# Side-chain swaps in a minibinder against a STAS domain-containing protein

The target is a STAS domain-containing protein from Gammaproteobacteria.

Target sequence: MGAAPGETNLPRAKIERQDTRTYGVHGAMTFDSVTDLWRQSMDMFSGETVLQIDLAQVTHTDSAGLALLVEWMREASRQGARIDFLHLPAQMLALAEAANFEQALAGKRGLATS

Starting binder sequence: PTEAEMLKAEAEELIKQIKKYLKDEAELKRARKGLRLPAKKDVESLRIYVRILRIVLIIVKNAN

This is the structural model for those sequences.
Amino acid sequence: MGAAPGETNLPRAKIERQDTRTYGVHGAMTFDSVTDLWRQSMDMFSGETVLQIDLAQVTHTDSAGLALLVEWMREASRQGARIDFLHLPAQMLALAEAANFEQALAGKRGLATS
Amino acid sequence: PTEAEMLKAEAEELIKQIKKYLKDEAELKRARKGLRLPAKKDVESLRIYVRILRIVLIIVKNAN
Repeated sequence: MGAAPGETNLPRAKIERQDTRTYGVHGAMTFDSVTDLWRQSMDMFSGETVLQIDLAQVTHTDSAGLALLVEWMREASRQGARIDFLHLPAQMLALAEAANFEQALAGKRGLATS
Repeated sequence: PTEAEMLKAEAEELIKQIKKYLKDEAELKRARKGLRLPAKKDVESLRIYVRILRIVLIIVKNAN
């Protein structure tokens, strides 16, 4: 049998700066992680006018993960910053379509969407 | 009631409503830690949590 979900040896979900304007999200973007990811994300909004969020290393997502993206878009808008999402996971696109959020994402997707 | 108490009550109601729309047992299992009130009581953490839950409820309702 494979490993059970939530094993303590798995890395915590995290945000890492990849370059000046790009941050990578690693791990699960789910109910278990979104509050912590939100707290980690505060540095992203402290002076950037263009912000890219790379989701290529997101391993799993759910409705809470999509809610985090929506909240990041709202926060960027409040601060007058642009935000783009790179490598948006197919599961998240499917959730956005099911929830009628695909138009909200249309202007925020980068060219490298998988 | 204090803002913190009001936010906690709203979070509890949002969690209850969200669970009504989460029909996938695997999703419920994965969500169980995040669908609990935060251990910290500060108002800002509660505001963030409630803001995320409000969006989650919209998402799960629209997906049905």

All structures and changes in binding described here were predicted by computation, and none was measured.

## Helices 2 and 3 of the binder

Trial 1 paired R51K with A63L in helix 3. R51 had formed salt bridges with the target's E71 and E75, close to the like-charged R78, and A63 had packed on the target's A98. Predicted binding was essentially unchanged, so the starting design remained the parent sequence. Lysine kept the bridge to E71 but not E75, while leucine reached the target's L95 and A99 as well. The swaps may have offset each other, or each may have mattered little.

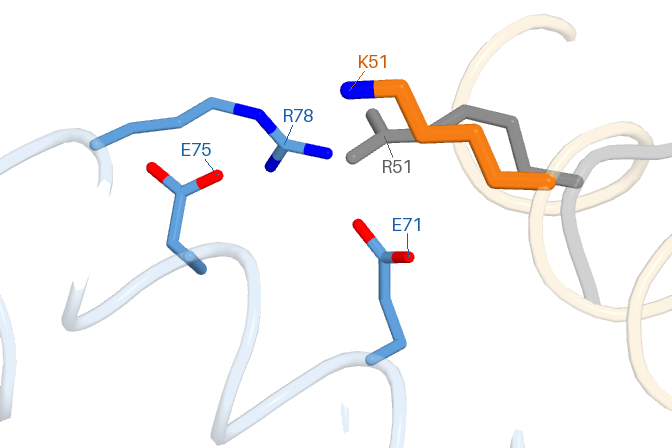
R51K beside the target's E71, E75 and R78, with the old side chain gray, the new one orange and target residues blue. These views use one predicted model apiece and draw its polar contacts as dashes; the description keeps to bonds found in a majority of the models.

Trial 2 made the swap I52N in helix 3, where isoleucine had only grazed the target's V34 and A67. Predicted binding was much weaker, and the parent sequence stayed. No reliable pose emerged. The light contacts hardly explain so large a loss, though a polar amide may be costly to bury between nonpolar surfaces.

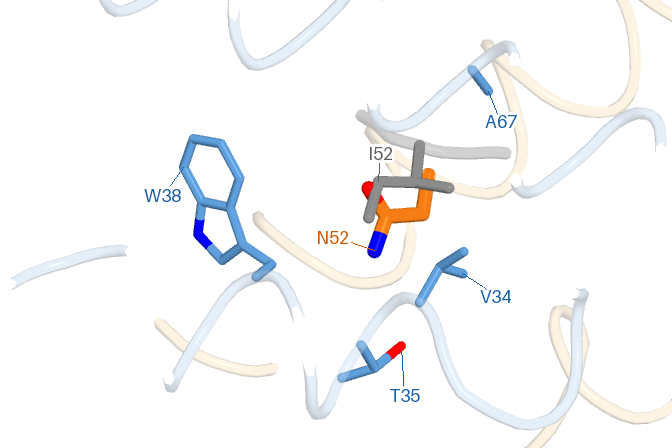
I52N, overlaid on the parent's pose, with the target's V34, T35, W38 and A67.

In trial 3, A31F replaced a helix 2 alanine that lay against the target's F31. This was predicted to be harmful and was dropped. The new ring still touched that residue, but the binder's G34 lost its backbone hydrogen bond to the target's D32. The extra bulk probably nudged helix 2 away from this loop.

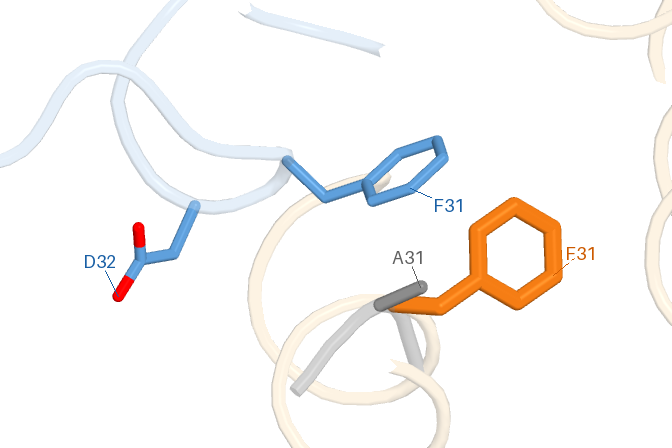
A31F with the target's F31 and D32.

Trial 4 combined R30H with A63L. R30, in helix 2, had brushed the target's D32 and H60, and A63 had rested on its A98. Predicted binding stayed about the same, and neither swap was kept. Histidine only skimmed the target's F31 and D62, and leucine added a contact with A99. Elsewhere, the binder's Y49 met the target's T35, while its V56 lost the target's S63. Extra packing at position 63 had again brought no net benefit.

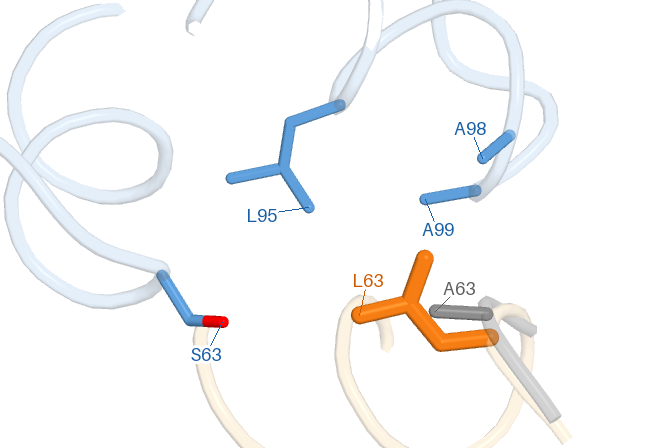
A63L with the target's S63, L95, A98 and A99.

Trial 5 introduced R51Y and V56Y. R51 had bridged to the target's E71 and E75, and V56, also in helix 3, had packed on its F31, S63 and A64. Predicted binding was sharply reduced, and the pair was discarded. The complex could not be placed with confidence. Lost charge pairing or crowding at position 56 could each have been responsible.

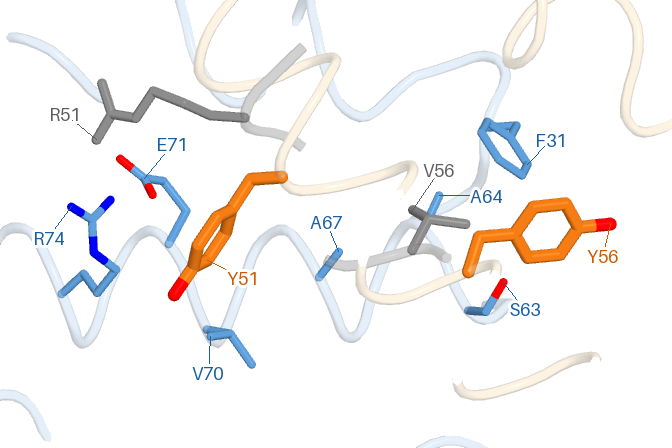
R51Y and V56Y with the target's F31, S63, A64, A67, V70, E71 and R74.

Trial 6 changed helix 2 with A31G and R32N. A31 had touched the target's F31, whereas R32 had no lasting contact. Together they were predicted to be very harmful, leaving the parent sequence in place. There was no dependable pose. Glycine removes the packing methyl group, and both new residues are poor helix formers, so helix 2 may have loosened.

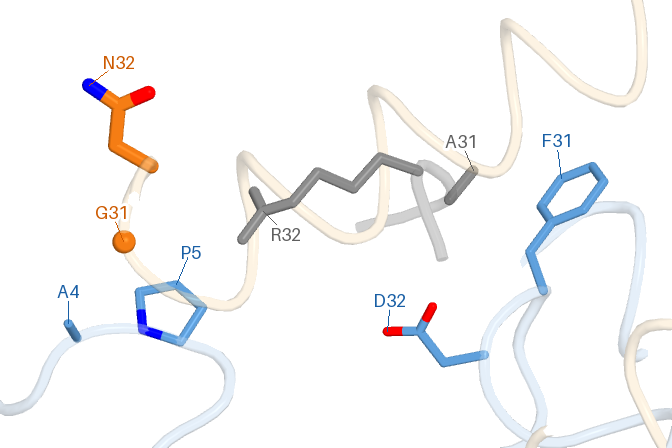
A31G and R32N, overlaid on the parent's pose, with the target's A4, P5, F31 and D32.

## Around the target's E71 and W38

Trial 7 tested R51F alone, removing the arginine that paired with the target's E71 and E75. Predicted binding was weaker, and the swap was dropped. The pose was uncertain. A phenyl ring offers carboxylates neither a charge nor a conventional hydrogen bond, which suggests that this site prefers a polar partner.

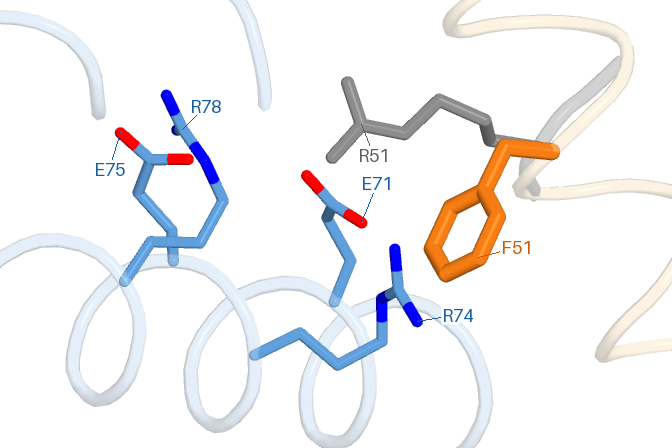
R51F with the target's E71, R74, E75 and R78.

Trial 8 brought together S45A, R51Q and N62W, all in helix 3. S45 had barely reached the target's R39, R51 had held its salt bridges to E71 and E75, and N62 had packed on A99 and hydrogen-bonded to its backbone. Predicted binding was greatly improved, and this variant became the parent sequence.

Glutamine packed on the target's E71 and hydrogen-bonded to it, alanine lightly touched T35 and R39, and tryptophan lay on A99. Helix 2 also changed partners: E27 gained the target's F31, and R30 packed on D32 and bridged to D62, while G34 lost its hydrogen bond to D32 and L35 left F31. Glutamine may have satisfied E71 without putting a positive charge near the target's R78, and alanine may have steadied the helix, but this trial could not separate the swaps.

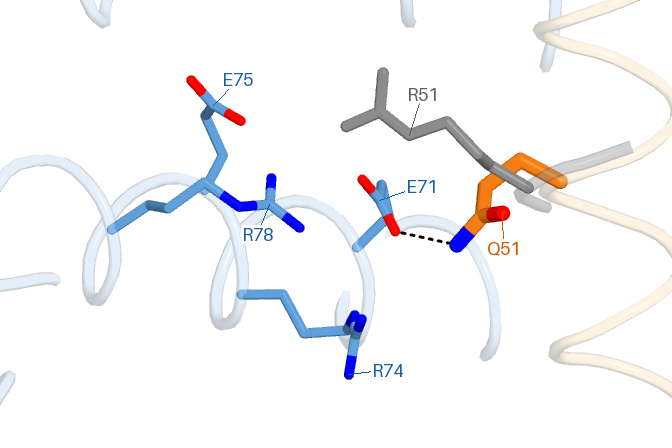
R51Q with the target's E71, R74, E75 and R78.

Trial 9 applied M6E and I48F. M6, in helix 1, had made no steady contact, and I48, in helix 3, had packed on the target's W38. Predicted binding was stronger, so both swaps entered the parent sequence. Phenylalanine kept W38 and also reached the target's V34, T35, L68 and E71, although the binder's I55 lost touch with E71. E6 stayed off the interface. A ring filling the largely nonpolar space between target helices is a plausible explanation, but I48F was not tested alone.

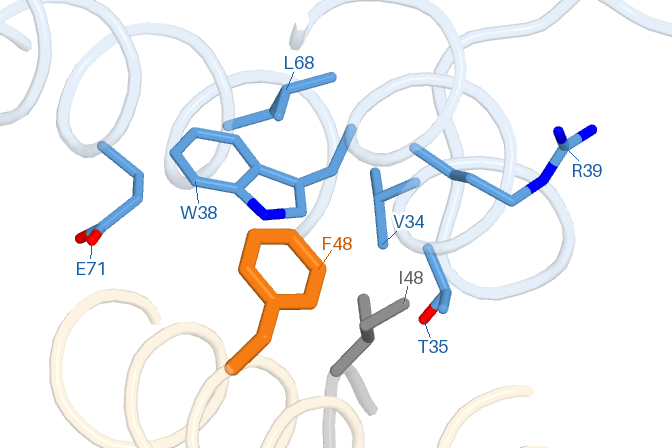
I48F with the target's V34, T35, W38, R39, L68 and E71.

## Around the target's F31 and S63

Trial 10 combined E27D, A31V and V56I. E27, in helix 2, had packed on the target's F31 and like-charged D62, and hydrogen-bonded to the side chain and backbone of S63. A31 had touched F31, and V56 had touched F31, S63 and A64. Predicted binding fell steeply, and none was kept. No trustworthy pose was found. Aspartate may have been too short to reach S63, or the added bulk may have crowded F31.

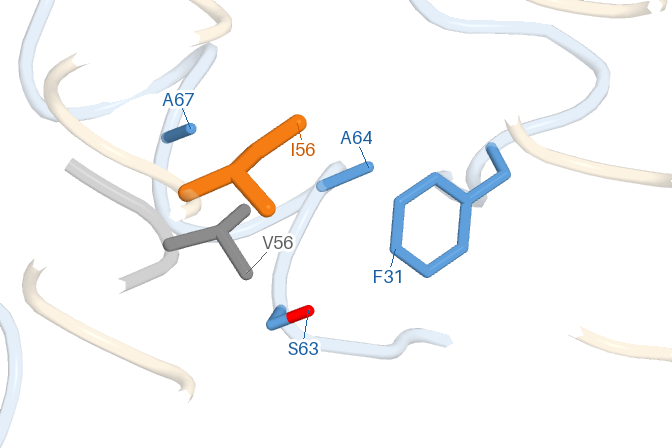
V56I with the target's F31, S63, A64 and A67.

Trial 11 was L37F, at a helix 2 position with no persistent target contact. It was predicted to be harmless but no help, and the parent sequence stood. Phenylalanine found no steady partner either, which probably explains the indifference.

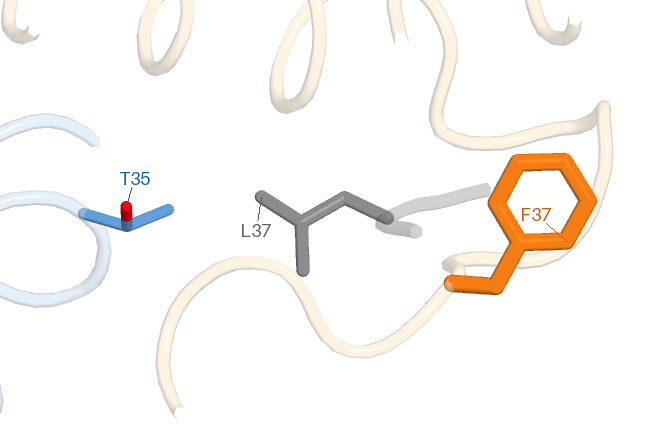
L37F with the target's T35.

In trial 12, V56T altered the valine that sat against the target's F31, S63 and A64. Predicted binding was about unchanged, and valine was retained. Threonine packed only on F31, and the binder's I55 regained the target's E71. Threonine has nearly the same size and branching as valine, so shape may matter more here than a wholly nonpolar surface.

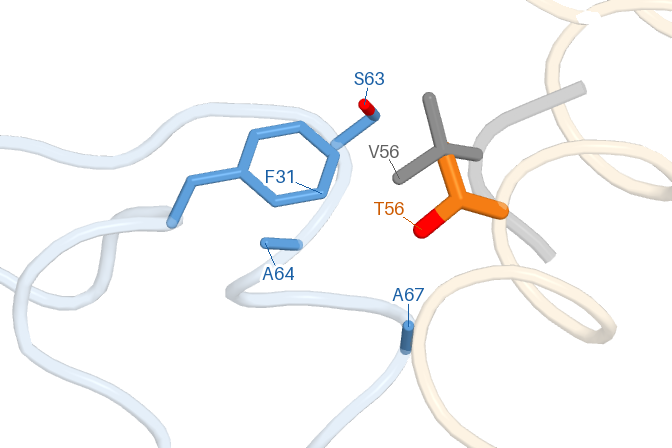
V56T with the target's F31, S63, A64 and A67.

Trial 13 tried V56I alone, at the same site against the target's F31, S63 and A64. Predicted binding was much weaker, and the swap was set aside. Isoleucine kept F31 and A64 but traded S63 for A67, and the binder's I55 again met E71. The contact changes looked modest for such a loss. Together with the threonine result, this suggested a tight space with little room for another carbon. V56I might therefore have been enough to account for trial 10.

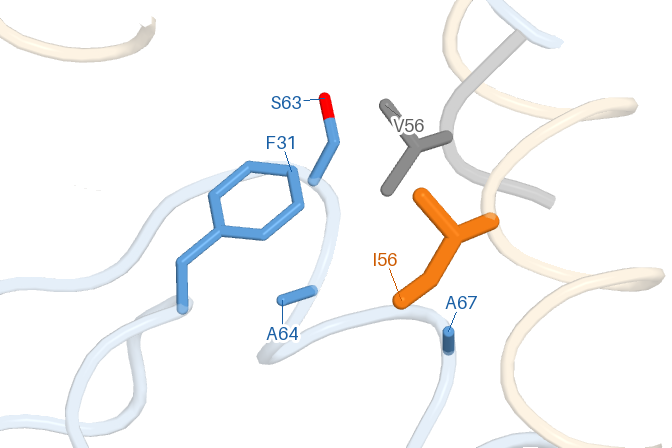
V56I with the target's F31, S63, A64 and A67.

## Along helix 3 and its neighbors

Trial 14 made the swaps E27K, F48H and I58V. E27 had contacted the target's F31, D62 and S63, F48 had filled the patch around W38 and L68, and I58, in helix 3, by then had no steady partner. The set was predicted to be very harmful and was discarded. Its pose was unreliable. Lysine might have paired with D62, but it cannot accept hydrogen bonds from S63, and histidine is smaller and more polar than phenylalanine. Either could have contributed.

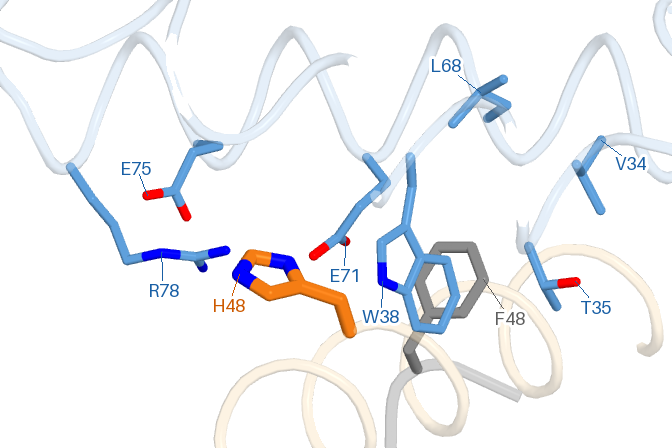
F48H with the target's V34, T35, W38, L68, E71, E75 and R78.

Trial 15 paired E27D with V56Q. E27 had hydrogen-bonded to the target's S63, and V56 had packed beside it on F31, S63 and A64. Predicted binding was greatly reduced, so the parent sequence was kept. No convincing pose appeared. A longer side chain at position 56 fitted the crowding explanation, though the shortened acid may also have played a part.

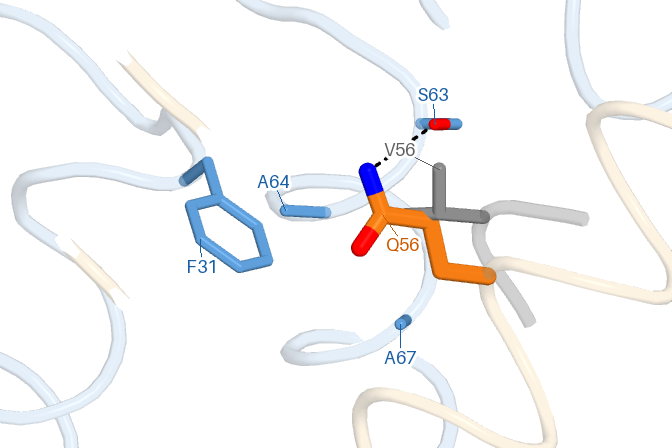
V56Q with the target's F31, S63, A64 and A67.

Trial 16 changed helix 3 with F48L, Y49M and I59T. F48 had covered the target's W38 patch, Y49 had leaned on its F31, and I59 had packed on its L66, A67 and L95. Predicted binding was far weaker, and all were dropped. The binder had no well-defined placement. Losing aromatic rings while making position 59 smaller and polar probably eroded packing along the helix.

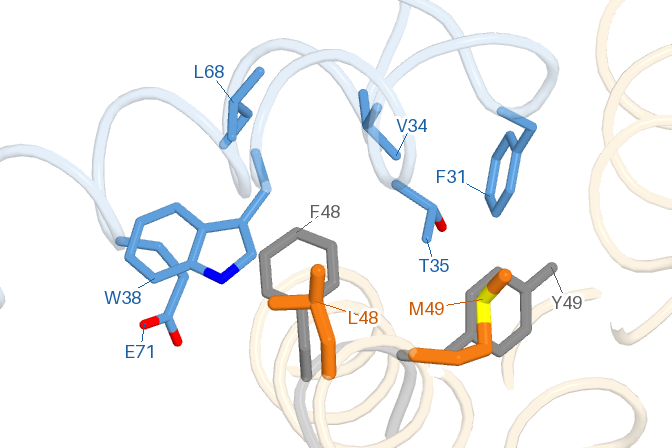
F48L and Y49M with the target's F31, V34, T35, W38, L68 and E71.

Trial 17 was I58H, replacing an isoleucine without stable target contacts. It left predicted binding essentially unchanged and was not adopted. Histidine also stayed clear of the target, suggesting a tolerant position at the edge of the interface.

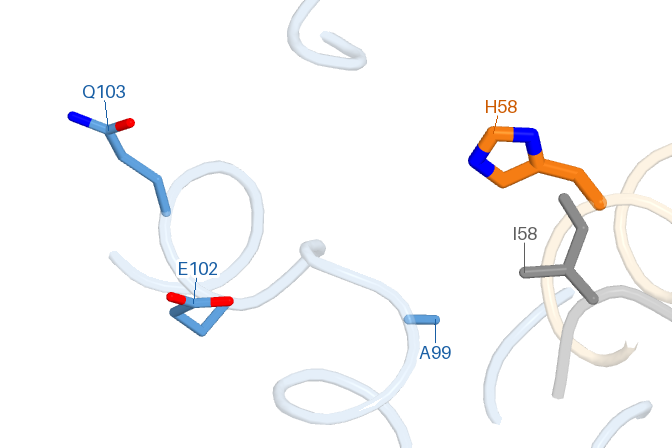
I58H with the target's A99, E102 and Q103.

Trial 18 combined L37I, I55M and I59M. L37 had lacked a steady partner, I55 had packed on the target's A67 and V70, and I59 on its L66, A67 and L95. These swaps were predicted to be very harmful and were not carried forward. The pose could not be established. All the new residues were nonpolar, so shape was the likelier problem, perhaps because long, flexible methionines fit less snugly than branched isoleucines.

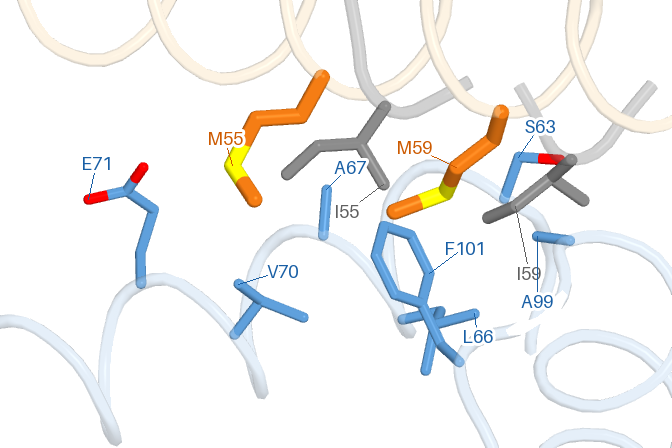
I55M and I59M with the target's S63, L66, A67, V70, E71, A99 and F101.

Trial 19 made the swap W62N, restoring the starting residue where tryptophan now only grazed the target's A98. Predicted binding was improved, and this became the parent sequence. Asparagine packed on the target's A99, while the binder's K33 gained packing and a salt bridge with the target's D32. Removing a bulky, little-used ring may have let the binder settle better. In hindsight, the gain in trial 8 probably came from S45A, R51Q or both.

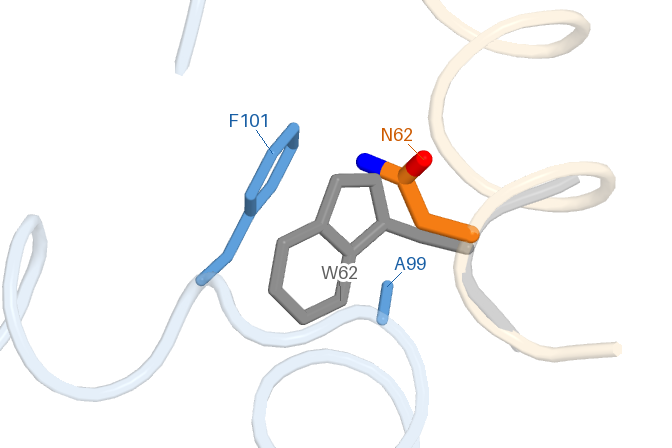
W62N, with the old binder overlaid on the new pose, beside the target's A99 and F101.

## What the target wants from a binder

The best design came from trial 19 and carried M6E, S45A, I48F and R51Q. Its interface was confidently modelled, and its predicted binding was much stronger than that of the starting design.

Final binder sequence: PTEAEELKAEAEELIKQIKKYLKDEAELKRARKGLRLPAKKDVEALRFYVQILRIVLIIVKNAN

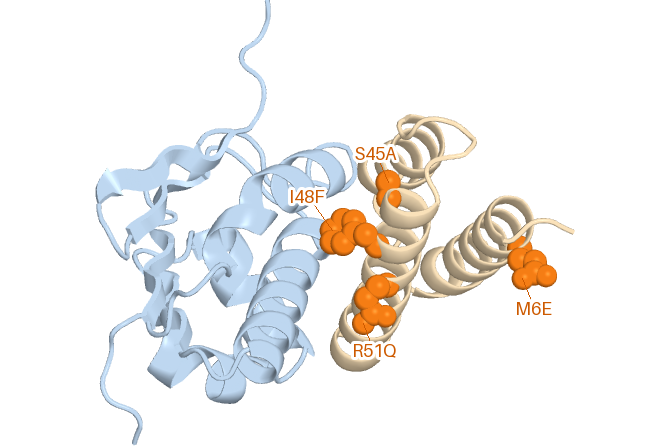
The final complex, with the target pale blue, the binder pale orange and side chains that differ from the start as orange spheres.

The predictions favor a closely fitted nonpolar face on helix 3. That means phenylalanine at 48 against the target's V34, T35, W38 and L68, and isoleucines at 52, 55 and 59 along the target helix bearing A67 and V70, with I59 reaching L95 and F101. Position 56 suits a small branched residue, valine or threonine. The target's F31 is surrounded by the binder's A31, Y49, L53 and V56, with alanine preferred to phenylalanine at 31.

Around this core, the predictions favor polar side chains: glutamine at 51 near the target's E71, asparagine at 62 by its A99, and E27 hydrogen-bonding to its S63. The binder's R30, K33 and D42 pair with the target's D62, D32 and R39, respectively. The preferences at 27, 48, 55 and 59, and for glutamine at 51, rest on combined swaps and are less certain.

The predictions argue against asparagine at 52, anything larger than valine at 56, and aromatic rings at 31, 51 or 62. Single swaps at 37 and 58 made little difference, and enlarging 63 gave no net gain in either pairing tried.